The target was a SUF system NifU family Fe-S cluster assembly protein from Chloroflexota, or possibly one domain of it. The site combined a protruding loop and its flanking strands with a neighbouring patch of helices, and the binder was an 89-residue helical minibinder.

Target sequence: MSSNSELQFDGIYDDLIMDHYRNPRNRNPISKPHIEHSDWNPFCGDEVSVTIGINKYDRISGICVVAEGCSILQASASIMSVLLSDQKIADVLAFFEDFKYMMDTSCLSSSTEVSPEIAALRTIRKYPVRVKCVMLPWVTIRDAVKSYLS

Starting binder: DLDELADVVEFFVAHTDDDEEAMRRANAILRAAGLRLRYTRREIRRLRRRLERARRRRRAGAAERADRFFERHPAARRHFEEIWRRFLD

A model of the two together, with the target as the first chain:
Amino acid sequence: MSSNSELQFDGIYDDLIMDHYRNPRNRNPISKPHIEHSDWNPFCGDEVSVTIGINKYDRISGICVVAEGCSILQASASIMSVLLSDQKIADVLAFFEDFKYMMDTSCLSSSTEVSPEIAALRTIRKYPVRVKCVMLPWVTIRDAVKSYLS
Amino acid sequence: DLDELADVVEFFVAHTDDDEEAMRRANAILRAAGLRLRYTRREIRRLRRRLERARRRRRAGAAERADRFFERHPAARRHFEEIWRRFLD
Repeated sequence: MSSNSELQFDGIYDDLIMDHYRNPRNRNPISKPHIEHSDWNPFCGDEVSVTIGINKYDRISGICVVAEGCSILQASASIMSVLLSDQKIADVLAFFEDFKYMMDTSCLSSSTEVSPEIAALRTIRKYPVRVKCVMLPWVTIRDAVKSYLS
Repeated sequence: DLDELADVVEFFVAHTDDDEEAMRRANAILRAAGLRLRYTRREIRRLRRRLERARRRRRAGAAERADRFFERHPAARRHFEEIWRRFLD
């Protein structure tokens, strides 16, 4: 824990966030991806690159998300990649809207039906500027899929 | 803390294309925090140019410092949360 000196997050971030930061998923390159897209946060310089392979059933067959920036950004990118694996590409935009709604501080829903990963990311709402770090991978995927389906 | 304040103002500049709107948003937050300091449109434009020159160099700590400002200024935080969804995407 002391080796991660850029963050004072021991005991303040959910254990799933810590796990995904330390053990990021879906970092292996995708051969011949159908989608390539990147974006960045002009405030802090955080950057995300996504590549996606789509199978013959219009499902995400492979996803690689590479994030450069803060630990929250990296954890969010990793979590997103897991949650979107094997989803229908056509459902991704609705998934994004649901996630965006759940990150809105005016959302009163405290449903216990969200996955532990989503619940972990929701805890970042108490740090309103850091929510932008959470959202960047999701905005990147939203834009990537919008472009693909247009 | 002046660094924390600067990061809050820079957040609005980075995520608001129009200088006048960025100024209004920043000054509303400063007003909600009970601070007398106000930014002019010229100062906002100057900050935008600085951010554009330095964008690849600003990575760690900025969001955390801006959040520490909101921790110390709950009324400003509540005001920010009223316009929150404009910054989710």

Every structure and binding effect described here was computed, not measured. Each variant was built on and compared with the reference, meaning the best design up to that point.

## Variant 1: R58E

Binder Arg58, in a loop, only grazed the target's Cys44 and Gly45. The R58E variant showed far poorer predicted binding, and no reliable pose emerged. Reversing the charge near the target's Asp46 may have introduced repulsion.

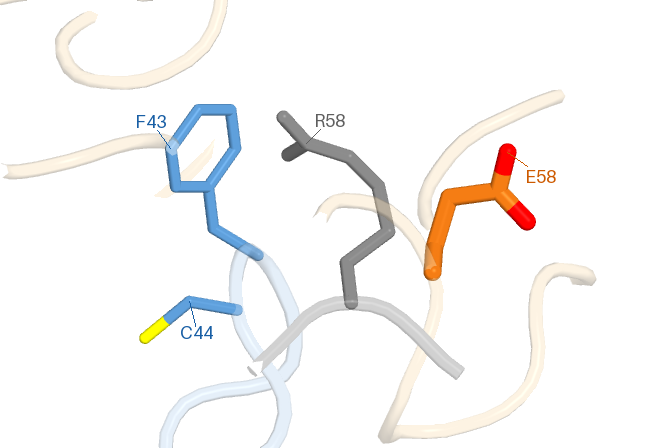
R58E near target Phe43 and Cys44, with the old side chain gray, the new one orange and target residues blue. Here and below, any dashes link polar atoms that lie close in one sampled model; the text counts only contacts that most of the models share.

## Variant 2: R55H+R58E+E64M+E71R

Binder loop residues Arg55 and Arg58 brushed the target's Trp40 and Cys44/Gly45, respectively. In helix 4, Glu64 lay against target Arg130, and Glu71 skimmed Tyr127 and Arg130. Under these edits, modelled affinity moved sharply downward. The binder's placement became uncertain, but R58E alone had already done that, so the other edits could not be judged.

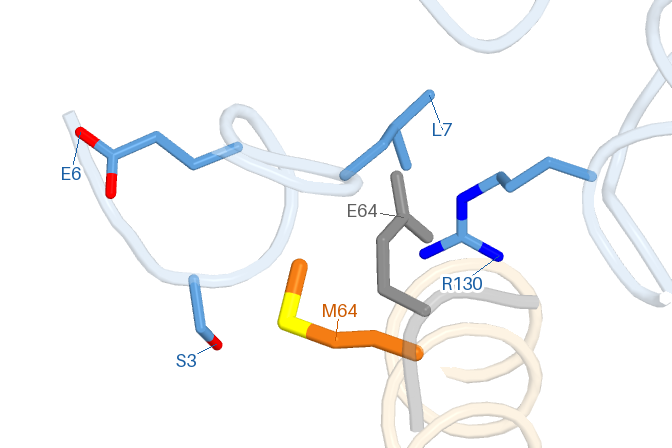
E64M with target Ser3, Glu6, Leu7 and Arg130.

## Variant 3: F87Y

Phe87, in binder helix 5, hydrogen-bonded through its backbone to the target's Lys132. One would expect the F87Y variant to bind more weakly than the reference. Tyr87 kept no steady target contact, and binder Trp84 shifted from target Asp104 and Thr105 toward Lys132. The added hydroxyl may have unsettled this end of the helix.

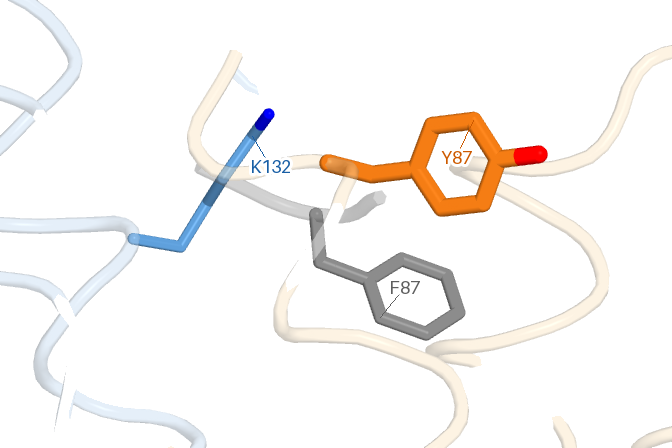
F87Y beside target Lys132.

## Variant 4: F80D

Phe80, in binder helix 5, rested on the target's Pro128. Predicted affinity after F80D stood far below that of the reference, with no dependable docking. A short, charged side chain was probably a poor substitute for an aromatic ring against nonpolar proline.

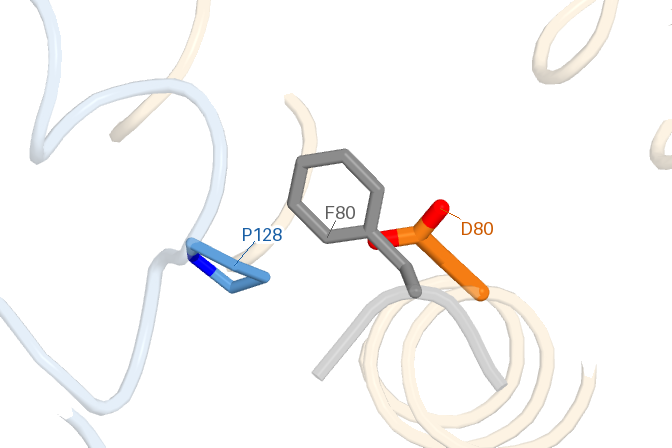
F80D beside target Pro128.

## Variant 5: R55Y

Arg55, in the binder loop, made only glancing contact with the target's Trp40. With R55Y, the computed hold on the target became much looser. The model found no convincing pose, and the loss of so faint a contact did not explain why.

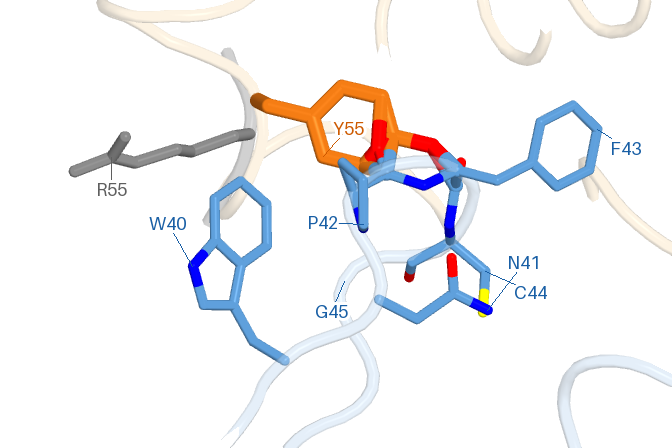
R55Y beside the target stretch from Trp40 to Gly45.

## Variant 6: D7A+E10L+F11W+W84Q

In binder helix 1, Asp7, Glu10 and Phe11 all met the target's Phe43, with Phe11 also reaching Val129 and Lys132. Trp84, in helix 5, covered target Asp104, Thr105, Pro128 and Val131. This variant showed better predicted binding and became the reference.

Ala7 hardly reached Phe43, Leu10 lay against it, and Trp11 kept its predecessor's partners. Gln84 retained Thr105 and Val131. New hydrogen bonds joined binder Arg59 to the target's Pro42 backbone and the binder's Glu81 backbone to Thr105, while binder Glu64 and Asp67 lost some contacts. Replacing acids with nonpolar residues around Phe43 plausibly helped, though no single edit could be credited.

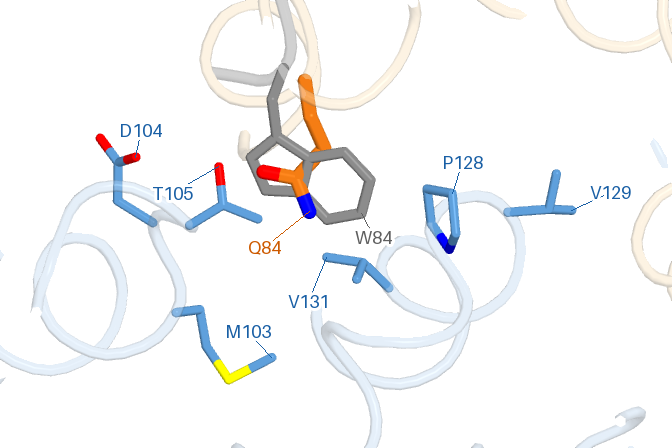
W84Q among target Met103, Asp104, Thr105, Pro128, Val129 and Val131.

## Variant 7: A66G

Ala66, in binder helix 4, sat against the target's Val129. Under A66G, predicted affinity moved steeply downward, and the binder had no well-defined position. Glycine removed a nonpolar methyl group and tends to destabilize helices; either could have been responsible.

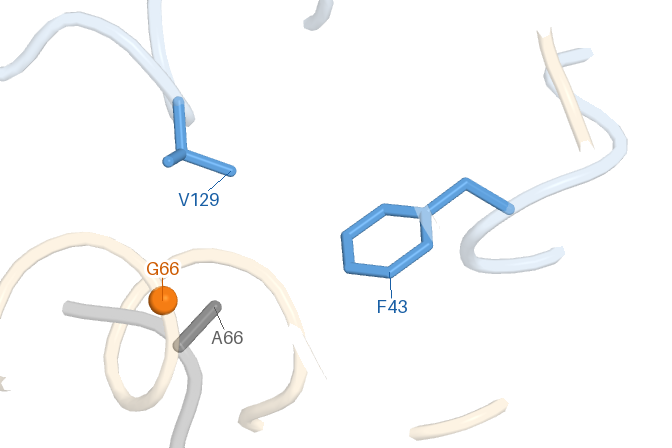
A66G near target Phe43 and Val129.

## Variant 8: H15Q

His15, in binder helix 1, hydrogen-bonded to the target's Asn41 and leaned on Lys132. One would expect the H15Q variant to bind less tightly than the reference. Gln15 hydrogen-bonded to Lys132 instead of Asn41, and binder Trp11 lost target Val129. Histidine's compact ring probably bridged the two parts of the site better than a flexible amide.

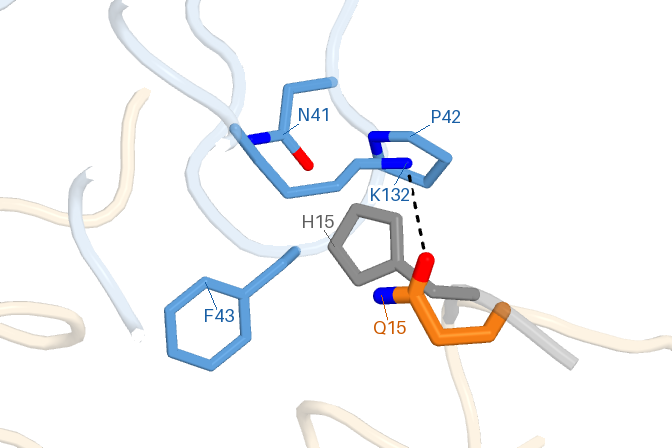
H15Q with target Asn41, Pro42, Phe43 and Lys132.

## Variant 9: R56E

Arg56, in the binder loop, lay along the target's Trp40 and formed a salt bridge with Glu47. Modelled affinity after R56E stood far below the reference's, without a trustworthy pose. The edit likely turned attraction to Glu47 into repulsion.

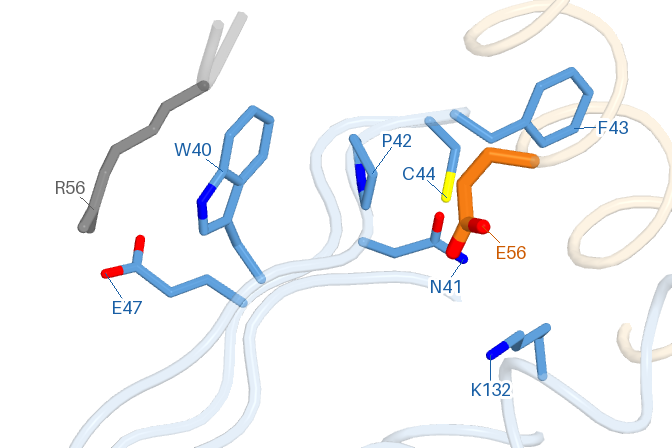
R56E with target Trp40, Glu47 and nearby residues.

## Variant 10: L51I

Leu51, in binder helix 3, just reached the target's Pro42. L51I left the predicted hold far looser and the docking unresolved. The contacts offered little explanation, although isoleucine's branch near the backbone might have disturbed the binder's own packing.

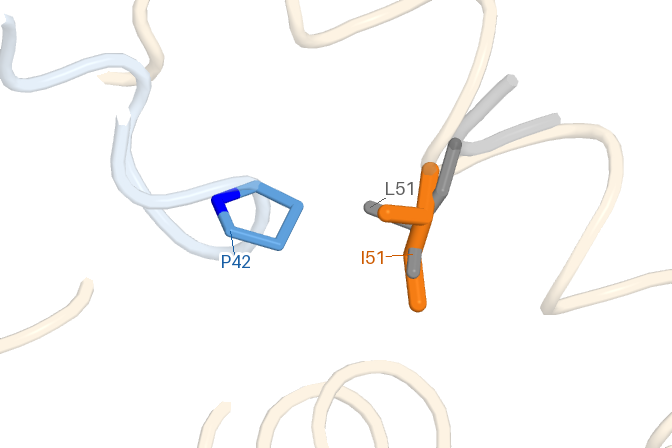
L51I near target Pro42.

## Variant 11: L88F

Leu88, in the binder's tail, nestled against the target's Lys100, Met103 and Asp104. The L88F variant showed much poorer computed binding. Phe88 kept Lys100 but traded the others for Val131, Lys132 and Met135, and the hydrogen bonds from the binder's Glu81 and Phe87 backbones disappeared. The rigid ring seemingly needed a different seat, pulling the end of helix 5 out of position.

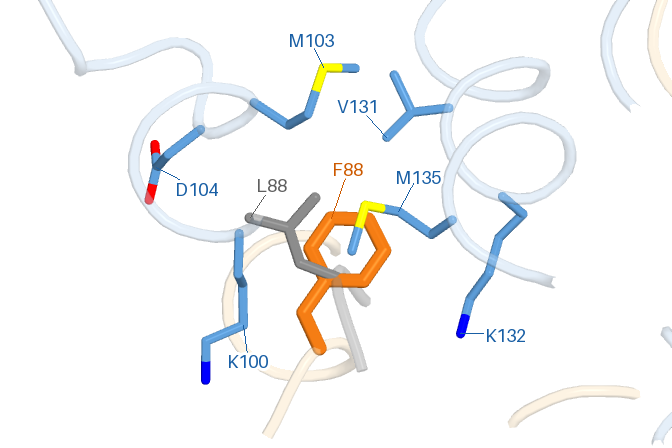
L88F among target Lys100, Met103, Asp104, Val131, Lys132 and Met135.

## Variant 12: L10R+H15Y+R59L+A63M

Binder Leu10 touched the target's Phe43, His15 bridged Asn41 and Lys132, and Ala63 met Arg130. Binder Arg59 hydrogen-bonded to the backbone of target Pro42, Phe43 and Cys44. Under these edits, expected affinity moved far downward.

Arg10 still touched Phe43, and Tyr15 and Met63 gained partners, but Leu59 kept only the backbone-to-backbone bond with Cys44. Losing arginine's side-chain hydrogen bonds was a plausible cause, though it was not tested alone.

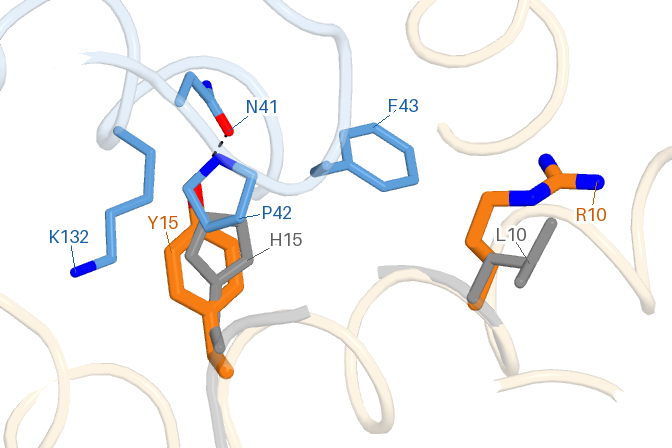
H15Y and L10R with target Asn41, Pro42, Phe43 and Lys132.

## Variant 13: L10M+A14Q+A62V+F80L

Binder Leu10, Ala14 and Ala62 surrounded the target's Phe43, with Ala14 also touching Pro42, while Phe80 covered Pro128 and Val129. One would expect this variant to bind far more weakly than the reference. No credible arrangement was found. Enlarging both alanines may have crowded Phe43, or losing the Phe80 ring may have mattered more.

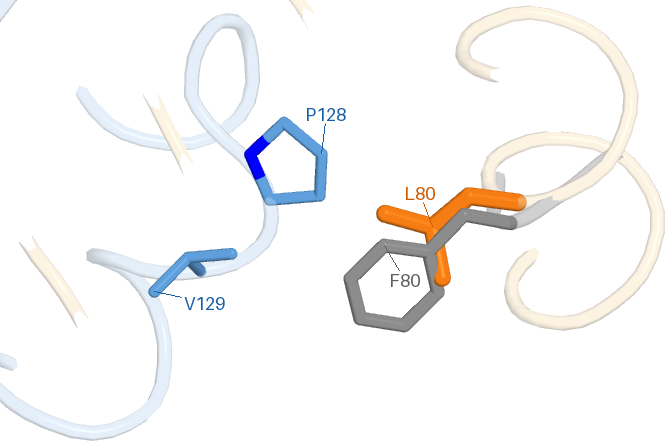
F80L beside target Pro128 and Val129.

## Variant 14: A63V

Ala63, in binder helix 4, contacted the target's Arg130. Predicted affinity after A63V stood above that of the reference, so the edit was carried forward. Val63 kept Arg130 and added Phe43 and Cys44. Its extra methyl groups probably filled space between the target's loop and helical patch.

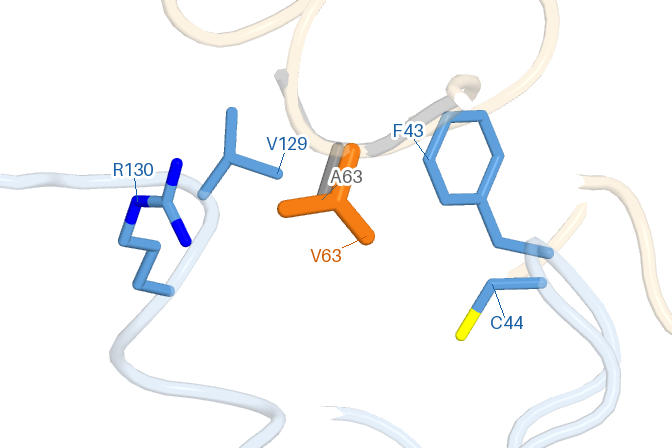
A63V among target Phe43, Cys44, Val129 and Arg130.

## Variant 15: L51F+F80W+L88V+D89G

Binder Leu51 grazed the target's Pro42, and Phe80 rested on Pro128. In the tail, Leu88 touched target Lys100, Met103, Asp104 and Met135, while Asp89 paired with Lys100. Together, the edits made the modelled hold much looser, leaving no settled pose. Losing the salt bridge and resizing the nonpolar side chains could each have contributed.

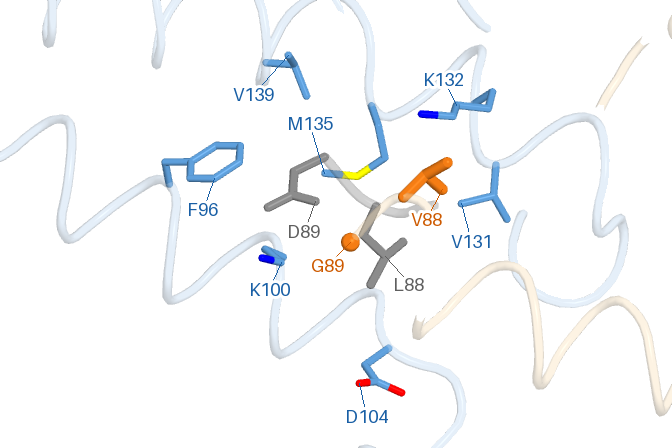
L88V and D89G with target Lys100, Asp104, Met135 and nearby residues.

## Variant 16: A7S

Ala7, in binder helix 1, was only marginally in contact with the target's Phe43. The A7S variant showed poorer predicted binding. Ser7 made the same faint contact, while binder Gln84 moved from target Thr105 toward Pro128 and Val131. These contacts gave no clear cause, but serine's lower helix propensity might have played a part.

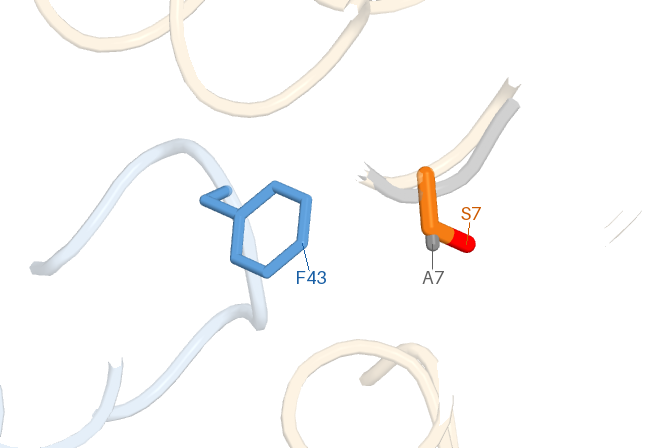
A7S near target Phe43.

## Variant 17: E81Q

Glu81, in binder helix 5, hydrogen-bonded through its backbone to the target's Thr105. Under E81Q, computed affinity moved upward, making this the new reference. Gln81 kept that bond. Binder Arg59 and Asp67 gained packing against target Cys44 and Arg130, respectively, while binder Arg77 lost its bond to the Lys126 backbone. Removing a negative charge in the neighbourhood of target Asp104 may have helped, though the contacts did not establish this.

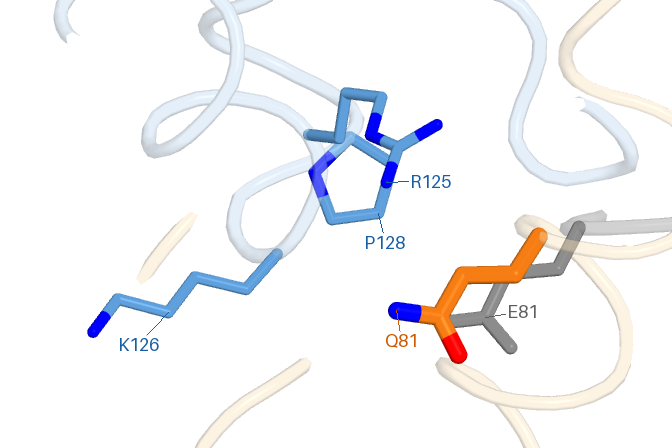
E81Q near target Arg125, Lys126 and Pro128.

## Variant 18: R59W+V63Q+R68L+F87S

Binder Arg59 gripped the target's backbone from Pro42 to Cys44, and Val63 touched Phe43, Cys44, Arg130 and Cys133. Arg68 had no steady partner, and the Phe87 backbone bonded to target Lys132. One would expect this variant to bind much more weakly than the reference.

Trp59 lost steady contact, Gln63 lost Cys133, Leu68 stayed unengaged, and Ser87 preserved the backbone bond. As in variant 12, removing Arg59 was a likely but unproven cause.

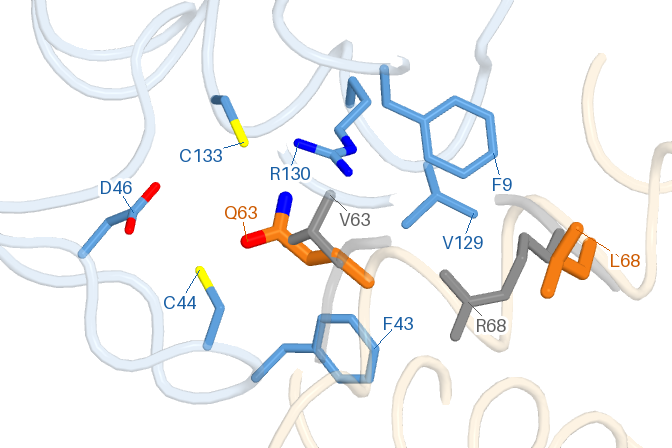
V63Q and R68L with target Phe43, Cys44, Arg130, Cys133 and nearby residues.

## What the target wants

The best design was variant 17, which carried D7A+E10L+F11W+A63V+E81Q+W84Q. It had a confidently modelled interface and was predicted to bind far better than the start.

Final binder: DLDELAAVVLWFVAHTDDDEEAMRRANAILRAAGLRLRYTRREIRRLRRRLERARRRRRAGAVERADRFFERHPAARRHFQEIQRRFLD

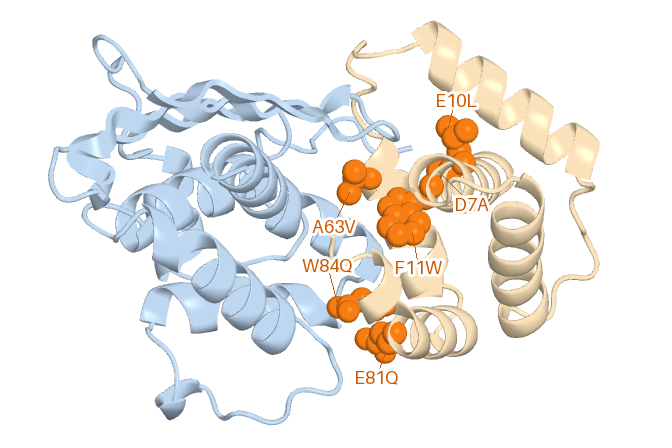
The final complex, with the target pale blue, the binder pale orange and side chains that differ from the start as orange spheres.

The predictions favored a nonpolar cradle for the target's Phe43, formed by binder Leu10, Trp11, Ala14, Ala62 and Val63. Binder His15 supplied a hydrogen bond to target Asn41, and Arg59 held the loop's backbone. Next to them, binder Arg56 and Arg58 formed salt bridges with target Glu47 and Asp46, respectively.

On the helical patch, the models favored covering target Pro128 and Val129 with binder Ala66, Phe70 and Phe80, and pairing target Arg130 with binder Asp67. The end of the binder offered a neutral Gln81 by target Thr105, a Phe87 backbone bond to Lys132, a leucine at 88 against Met103 and Met135, and Asp89 paired with Lys100 and Arg142.

The predictions disfavored acids at binder positions 56, 58 and 80, glycine at 66, serine at 7, glutamine at 15, tyrosine at 87 and phenylalanine at 88. Both variants that replaced Arg59 also fared badly, albeit with other edits present. Even the lightly engaged Leu51 and Arg55 tolerated none of the replacements tried, so a faint contact did not make a position safe to edit.